Minibinder design against a Bacteroidales transcriptional repressor

The target was a transcriptional repressor from Bacteroidales, and the sequence used may represent just one domain of it.

Target sequence: MADNKNSIKCQPQDIADRLTNLGIRPTAVRLLVYRYLESVDSPVSNLDIEIALETVDKSTIFRTISIFIEHNVVHTVDDGSGLLKYEICRASHEHSIHDMHVHFRCTHCNRTVCLPSTAIPIVNLPDGFIANNANYVISGICDKCSQIISG

The starting design was a helical minibinder of 73 residues: QNPSLSEGQRTLMKIFALAAKIVLKDSGDKELASILEKAAEDPSHFDKLFYAALRNKELQAALQEGDDEYDAQ

The predicted pose of the binder on its target:
Amino acid sequence: MADNKNSIKCQPQDIADRLTNLGIRPTAVRLLVYRYLESVDSPVSNLDIEIALETVDKSTIFRTISIFIEHNVVHTVDDGSGLLKYEICRASHEHSIHDMHVHFRCTHCNRTVCLPSTAIPIVNLPDGFIANNANYVISGICDKCSQIISG
Amino acid sequence: QNPSLSEGQRTLMKIFALAAKIVLKDSGDKELASILEKAAEDPSHFDKLFYAALRNKELQAALQEGDDEYDAQ
């Protein structure tokens, strides 16, 4: 008979405990914002969050995103749209830019695709430079559009 | 008195209780009622309450009011 102690998986609802472990008090609104960011496949702006959570005060959304940036829950993405966007950090080791990934903007369908398995290339910085964030966006034709075009 | 509950667990229980109050007041939201019924049977469905809150303005407002009352203490 298998030991059920080890069959318990880390559940998505453990997000509240994850925020607590990162030093963030897990209020209901902070959990909603986190879950929304987790539910989307692309980076989102403050306006996108405001639209999704339209009954939540804009200042509460702004403060929530600020706290999430400070504690490396999210990072910023500039995808060329003119608005700064945010997405969940999948892994973080002391604010390393090596944990960030490439984004792809399709010029045919105009969607931005997260490429979570494609790390930003390592770049050697001069002595004394400290990297806190990096954005790497490739423009082109996404997988769905390339199949349509190639046909 | 119940020191085993984390802050996160208390917040999730608050979300569940507020959603239940909404369903009891207005049974017209069948999606929320179904999610609550499933979550009561299997706690792994609690995540669906967050997605329901993204689509239910009354629940969103109640959750913000609950947070504000807690912060005011």

The site centered on a target helix bearing the nonpolar A28, V29, L31 and L32, followed by R35 and Y36. It was flanked by the target loops R25 to T27 and L53 to D57, and the binder faced it with helices 1, 3 and 4. All structures were computed, and each reported change in binding reflects how a structure prediction model rated that mutant's interface, with nothing measured.

Each mutant was made from, and compared with, the best design up to that point, called the working design. Below, target residues are labelled as such, and all others belong to the binder.

1. P43R+L63V+Q64A+D71A had a much lower predicted affinity and was discarded. The model could not place this mutant with confidence, so its new contacts were unknown. P43 had only grazed target Q13, but the other positions formed part of helix 4's binding face. L63 had rested on target A28, Q64 had hydrogen bonded to target T60 and the backbone of target D57, and D71 had formed a salt bridge with target R25. Alanine can make neither kind of polar side-chain contact, which may explain the loss, although no single substitution could be blamed.

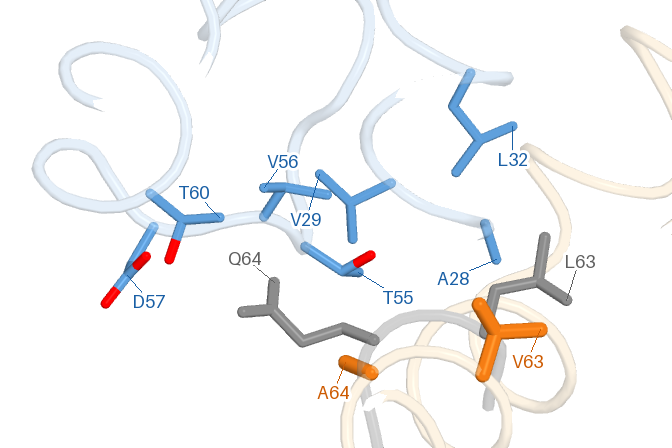
Q64A and L63V near target A28, V29 and T55 to D57, with old side chains in gray, new ones in orange and target residues in blue. Only one of the repeated predictions is pictured each time, with dashes for its possible hydrogen bonds; the description keeps to bonds found in a majority of the models.

2. F50L was predicted to be helpful and became the working design. In helix 3, F50 had lain against target L31, L32 and R35. Leucine kept these partners and added target P12. Elsewhere, Q64 gained contact with target V29, while A53 drew back from target L32 and Q60 lost its hydrogen bonds to the target backbone. A smaller nonpolar side chain may have let the helix settle more comfortably here, but the mix of gains and losses gave no clear explanation.

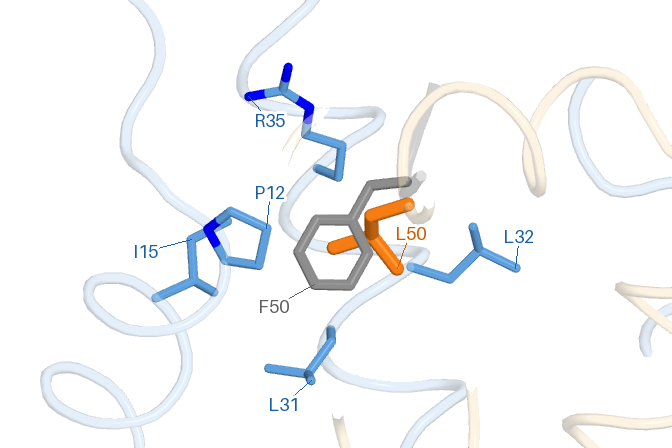
F50L with target P12, I15, L31, L32 and R35.

3. D67H was expected to be a far weaker binder and was not kept. D67, in helix 4, had sat against target T27 and A28 and hydrogen bonded to the backbone of target A28 and V29. These residues lie at the start of a helix, where exposed backbone NH groups suit a small, negatively charged acceptor. Histidine is bulkier and lacks that charge, so it probably could not cap the helix in the same way. No reliable pose was found for the mutant.

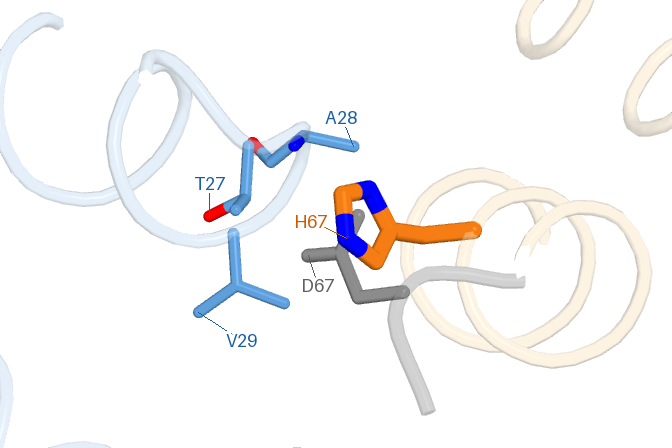
D67H with target T27, A28 and V29, the mutant laid onto the earlier design's pose.

4. Y51D raised the predicted affinity and was carried forward. The tyrosine in helix 3 had made only glancing contact with target R35, whereas aspartate formed a salt bridge with it. D47 also gained a backbone hydrogen bond with that arginine, and L54 came to lie against it. The likely benefit was the exchange of a little-used ring for a charge complementary to the target.

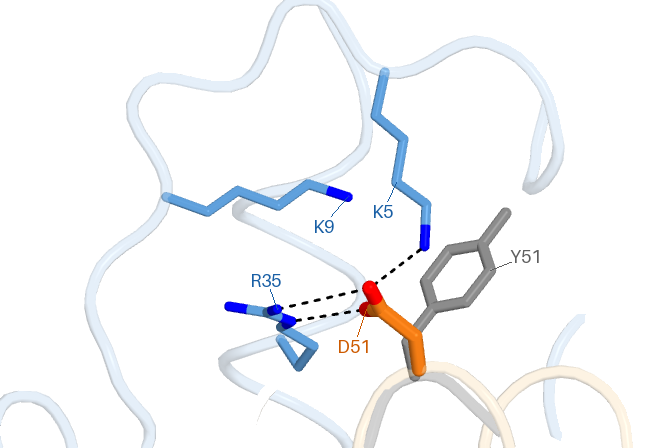
Y51D with target K5, K9 and R35.

5. G8T+D51Y+L54M+K57I left the predicted affinity about the same, and the working design stood. Restoring tyrosine removed position 51's salt bridge to target R35. I57 stayed against target E54 and T55 but could not keep the lysine's salt bridge to target E54, and M54 traded target L32 for target S39. In helix 1, T8 gained a hydrogen bond to target T20 and L12 gained packing on target P26, T27 and L31, while E7 lost its hold on target R25 and P26. The new helix 1 contacts may have offset the lost charge pairs.

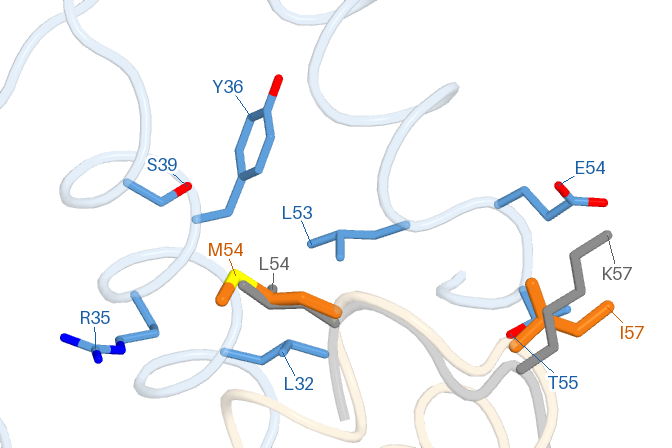
L54M and K57I with target L32, R35, Y36, S39, E54 and T55.

6. For Q9E+F46Y+D47E+A53S the predicted effect was negative, and the set was dropped. F46 had packed against target P12, which the more polar tyrosine only brushed. The longer E47 hydrogen bonded to target Q11 but lost the backbone hydrogen bond with target R35. Positions 9 and 53 stayed at the fringe of the interface. L54 also left target R35, and E7 lost its salt bridge to target R25. A looser seating of helix 3 was a plausible cause, though the substitutions were not tested separately.

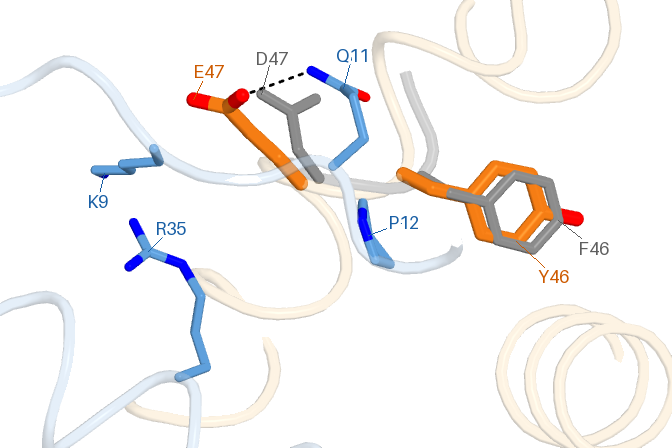
D47E and F46Y with target K9, Q11, P12 and R35.

7. L54Y was predicted to be harmless, but it brought no gain and was not adopted. Leucine, in helix 3, had packed against target L32, R35 and Y36. Tyrosine exchanged target R35 for target L53 and hydrogen bonded to the backbone of target L32 and Y36. Q60 gained hydrogen bonds to the backbone of target E54 and T55, while D47 lost its own with target R35. The position evidently had room for a ring, but the added polar contacts gave no net advantage.

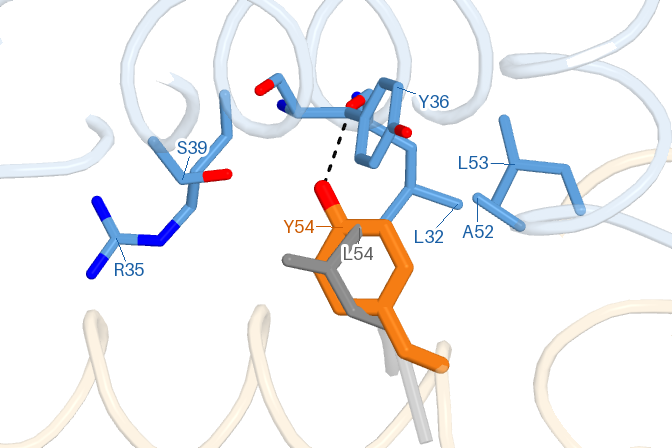
L54Y with target L32, R35, Y36, S39, A52 and L53.

8. L12V+L32N+A61S+D68K was expected to be a stronger binder and took over as the working design. L12 had touched target P12 and Q13, whereas V12 sat on target P26, T27 and L31. Helix 1 also gained hydrogen bonds from S6 to target D17 and from Q9 to target D14, as E7 let go of target R25 and P26. D68 had no lasting partner, but K68 formed a salt bridge with target D57, replacing a like charge with an opposite one. S61 made a backbone hydrogen bond with target T55, and binder position 32, in helix 2, stayed out of the interface. The reseated helix 1 and the new charge pair were both plausible contributors, but neither was isolated.

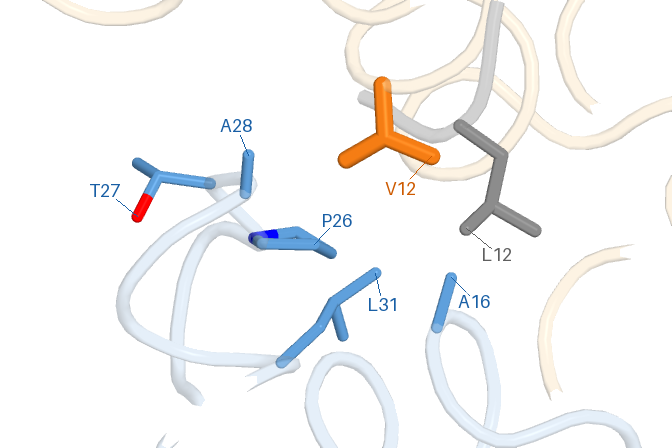
L12V with target A16, P26, T27, A28 and L31, the old binder laid onto the new pose.

9. Q64R made no real difference to the predicted affinity and was set aside. Like glutamine, arginine lay against target V29 and V56 and hydrogen bonded to the backbone of target T55. It lost contact with target D57, however, and the K68 salt bridge to that residue and the S61 hydrogen bond also disappeared. A long polar side chain seemed to be enough here, and the positive charge found no salt bridge despite the nearby aspartate.

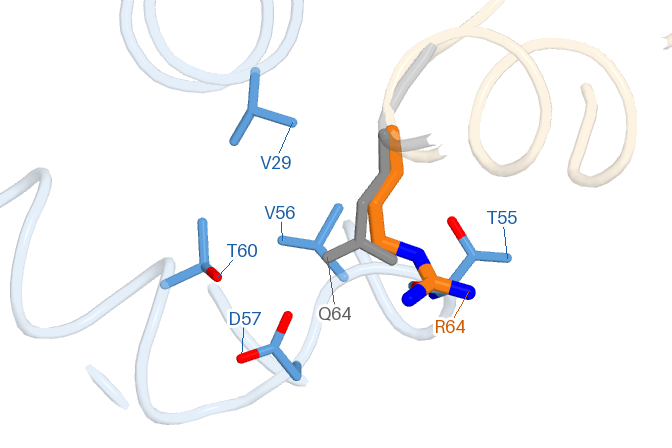
Q64R with target V29, T55, V56, D57 and T60.

10. The predicted effect of D71E was neutral, so aspartate stayed. Both acids formed a salt bridge with target R25. Near the binder's C terminus, and paired with a flexible arginine, the extra methylene group was probably easy to accommodate.

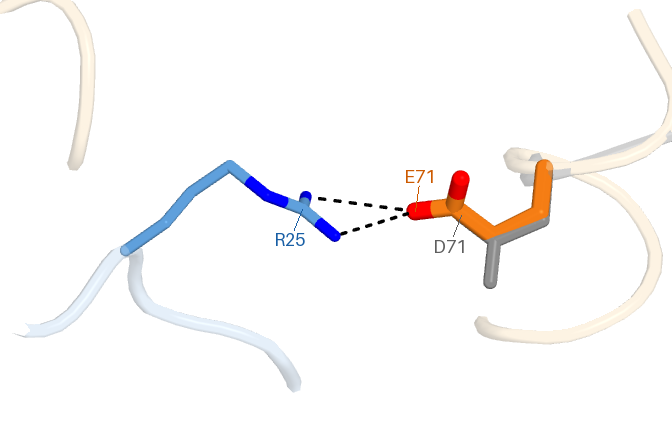
D71E with target R25.

11. D47N was expected to bind about as well as the working design and was not kept. Asparagine still lay against target R35 but lost the salt bridge that aspartate made in this design, and L50 lost contact with target I15. The charge at position 47 appeared dispensable, perhaps because D51 was still available to pair with the same arginine.

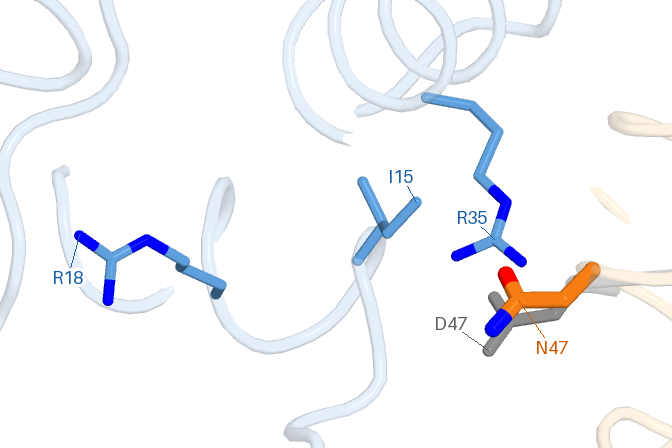
D47N with target I15, R18 and R35.

12. I15M+F16Y+D47F+L50M lowered the predicted affinity sharply and was rejected. The binder shifted on the target. F47 gave up the salt bridge and spread over target P12, L31, L32 and R35, much of the surface L50 had covered, while M50 was displaced to target A28. Y16 lost the phenylalanine's contact with target A28, M15 moved onto target P26 to A28 and L31, and Q9 lost its hydrogen bond to target D14. Since removing the charge at position 47 had been tolerated, crowding by larger side chains was the likelier cause, though it could not be assigned to one substitution.

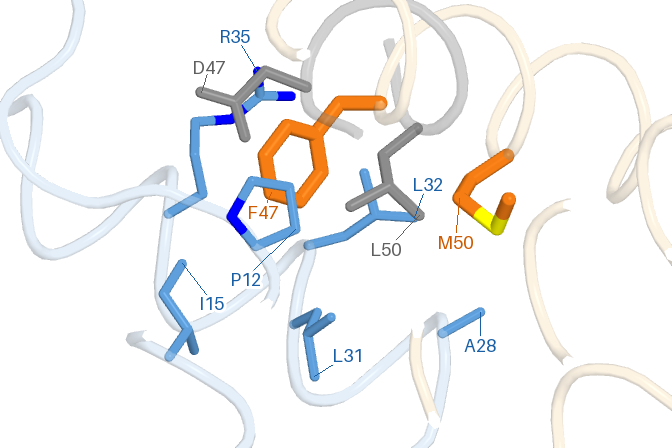
D47F and L50M with target P12, I15, A28, L31, L32 and R35, the old binder laid onto the new pose.

13. With S6G the predicted affinity held steady, and serine was retained. S6, in the loop before helix 1, had hydrogen bonded to target D17, which glycine scarcely reached. L50 also lost contact with target I15. A hydrogen bond at the edge of an interface competes with water, which may be why this one counted for little.

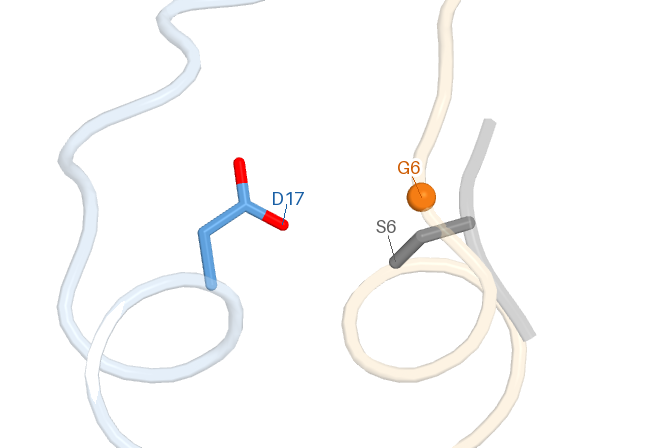
S6G with target D17.

14. K14D+A20G+E37K+L50F was predicted to be neither helpful nor harmful and was not taken up. Positions 14, 20 and 37 had no persistent target contact before or after. F50 covered the same target residues as leucine, namely I15, L31, L32 and R35, although L54 lost target L32. Leucine's earlier advantage therefore did not reappear. It may have depended on the surrounding sequence, or been masked by the accompanying substitutions.

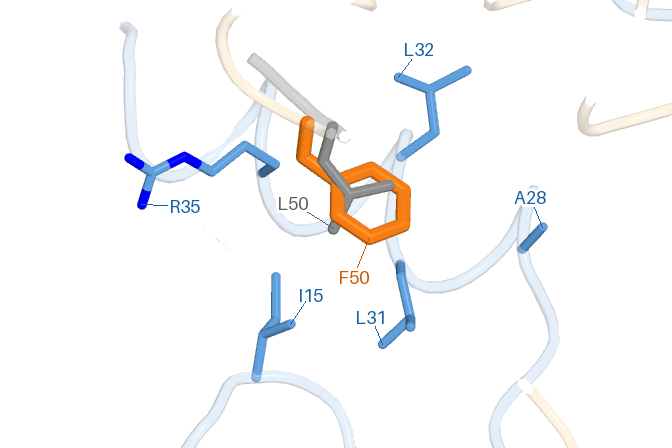
L50F with target I15, A28, L31, L32 and R35.

15. P43N had essentially no predicted effect, leaving the working design in place. Proline, in helix 3, had only skimmed target D14, and asparagine formed a hydrogen bond with it, while L50 lost target I15. As at position 6, a polar contact on this rim of the site seemed to be worth little.

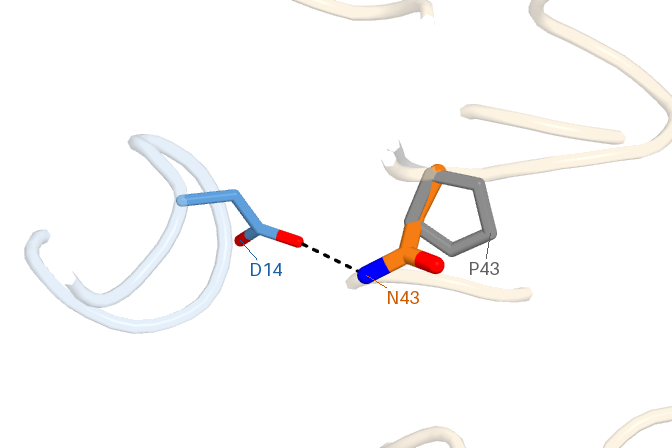
P43N with target D14.

16. L54F was predicted to be harmless and, offering no improvement, was passed over. Phenylalanine kept the leucine's contacts with target L32, R35 and Y36 and extended to target L53. Q60 gained hydrogen bonds to the backbone of target E54 and T55, and L63 replaced it against target L32, while L50 lost target I15. Together with the methionine and tyrosine mutants, this suggested that position 54 accepted a range of large, mostly nonpolar side chains.

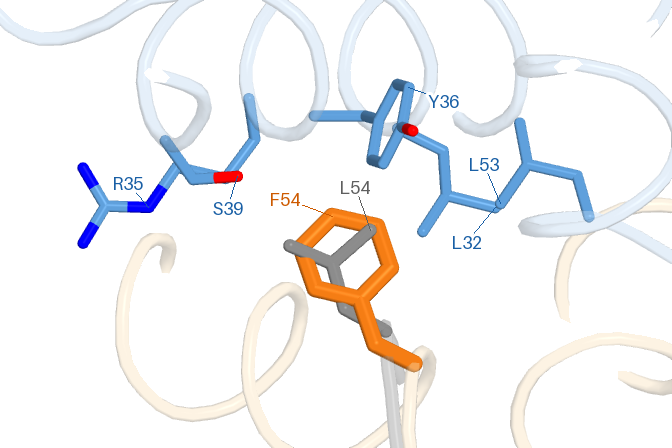
L54F with target L32, R35, Y36, S39 and L53.

17. For F46D, predicted affinity was about unchanged, and phenylalanine was kept. F46, in helix 3, had rested on target D14, I15 and A16. Aspartate gave up that packing and placed a negative charge near target D14, and L50 lost target I15. These changes would ordinarily be unfavorable, so the contacts did not explain the result.

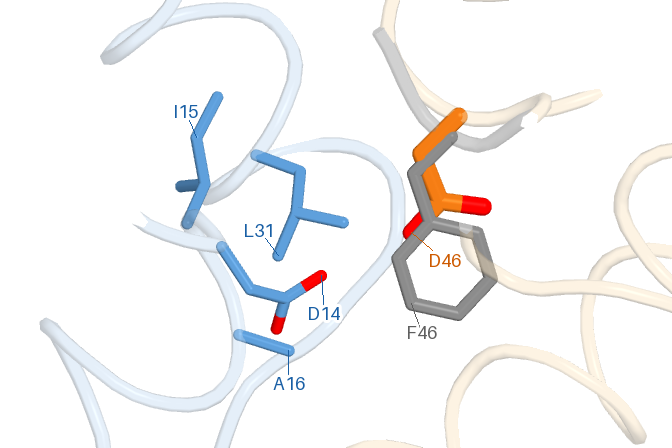
F46D with target D14, I15, A16 and L31.

18. S61E was expected to be neither a stronger nor a weaker binder and was not carried forward. Glutamate kept the hydrogen bond with target T55, and the only contact lost was that of L50 with target I15. The hydrogen bond used the binder's backbone, which probably explains why the side chain mattered so little.

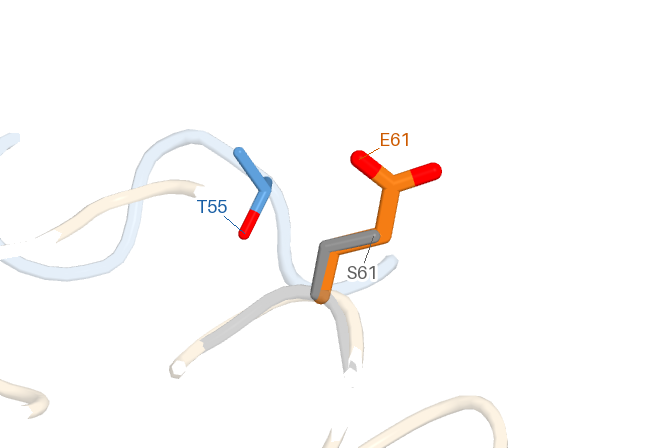
S61E with target T55.

The best design overall was mutant 8, which carried L12V+L32N+F50L+Y51D+A61S+D68K relative to the start. Its predicted affinity was far higher than that of the starting design, and its interface was modelled with confidence.

Final sequence: QNPSLSEGQRTVMKIFALAAKIVLKDSGDKENASILEKAAEDPSHFDKLLDAALRNKELQSALQEGDKEYDAQ

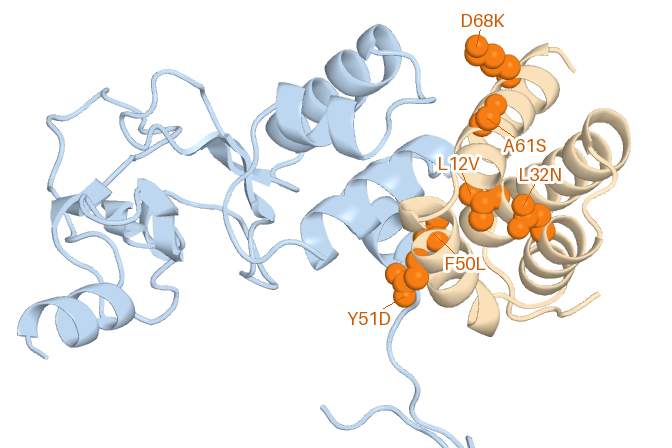
The whole final complex, with the target in pale blue, the binder in pale orange and side chains that differ from the start as orange spheres.

For this target, the predictions favored nonpolar packing along the central target helix, bordered by complementary charges. The clearest single preferences were aspartate at position 67, against the backbone of target A28 and V29, and aspartate at position 51, paired with target R35. Position 50 suited leucine over target L31 and L32, though phenylalanine was tolerated in a later background, and position 54 took any of the large, mostly nonpolar residues tried. Position 64 accepted glutamine or arginine, and position 71 either acid opposite target R25. V12 on target P26, T27 and L31, and K68 opposite target D57, were favored only as part of a set.

The predictions argued against histidine at position 67 and, from combined mutants only, against trimming positions 63, 64 and 71 together or adding bulk around positions 15, 16, 47 and 50. They were largely indifferent to the single substitutions tried at positions 6, 43, 46 and 61, and an extra hydrogen bond at the rim was not enough to raise predicted affinity.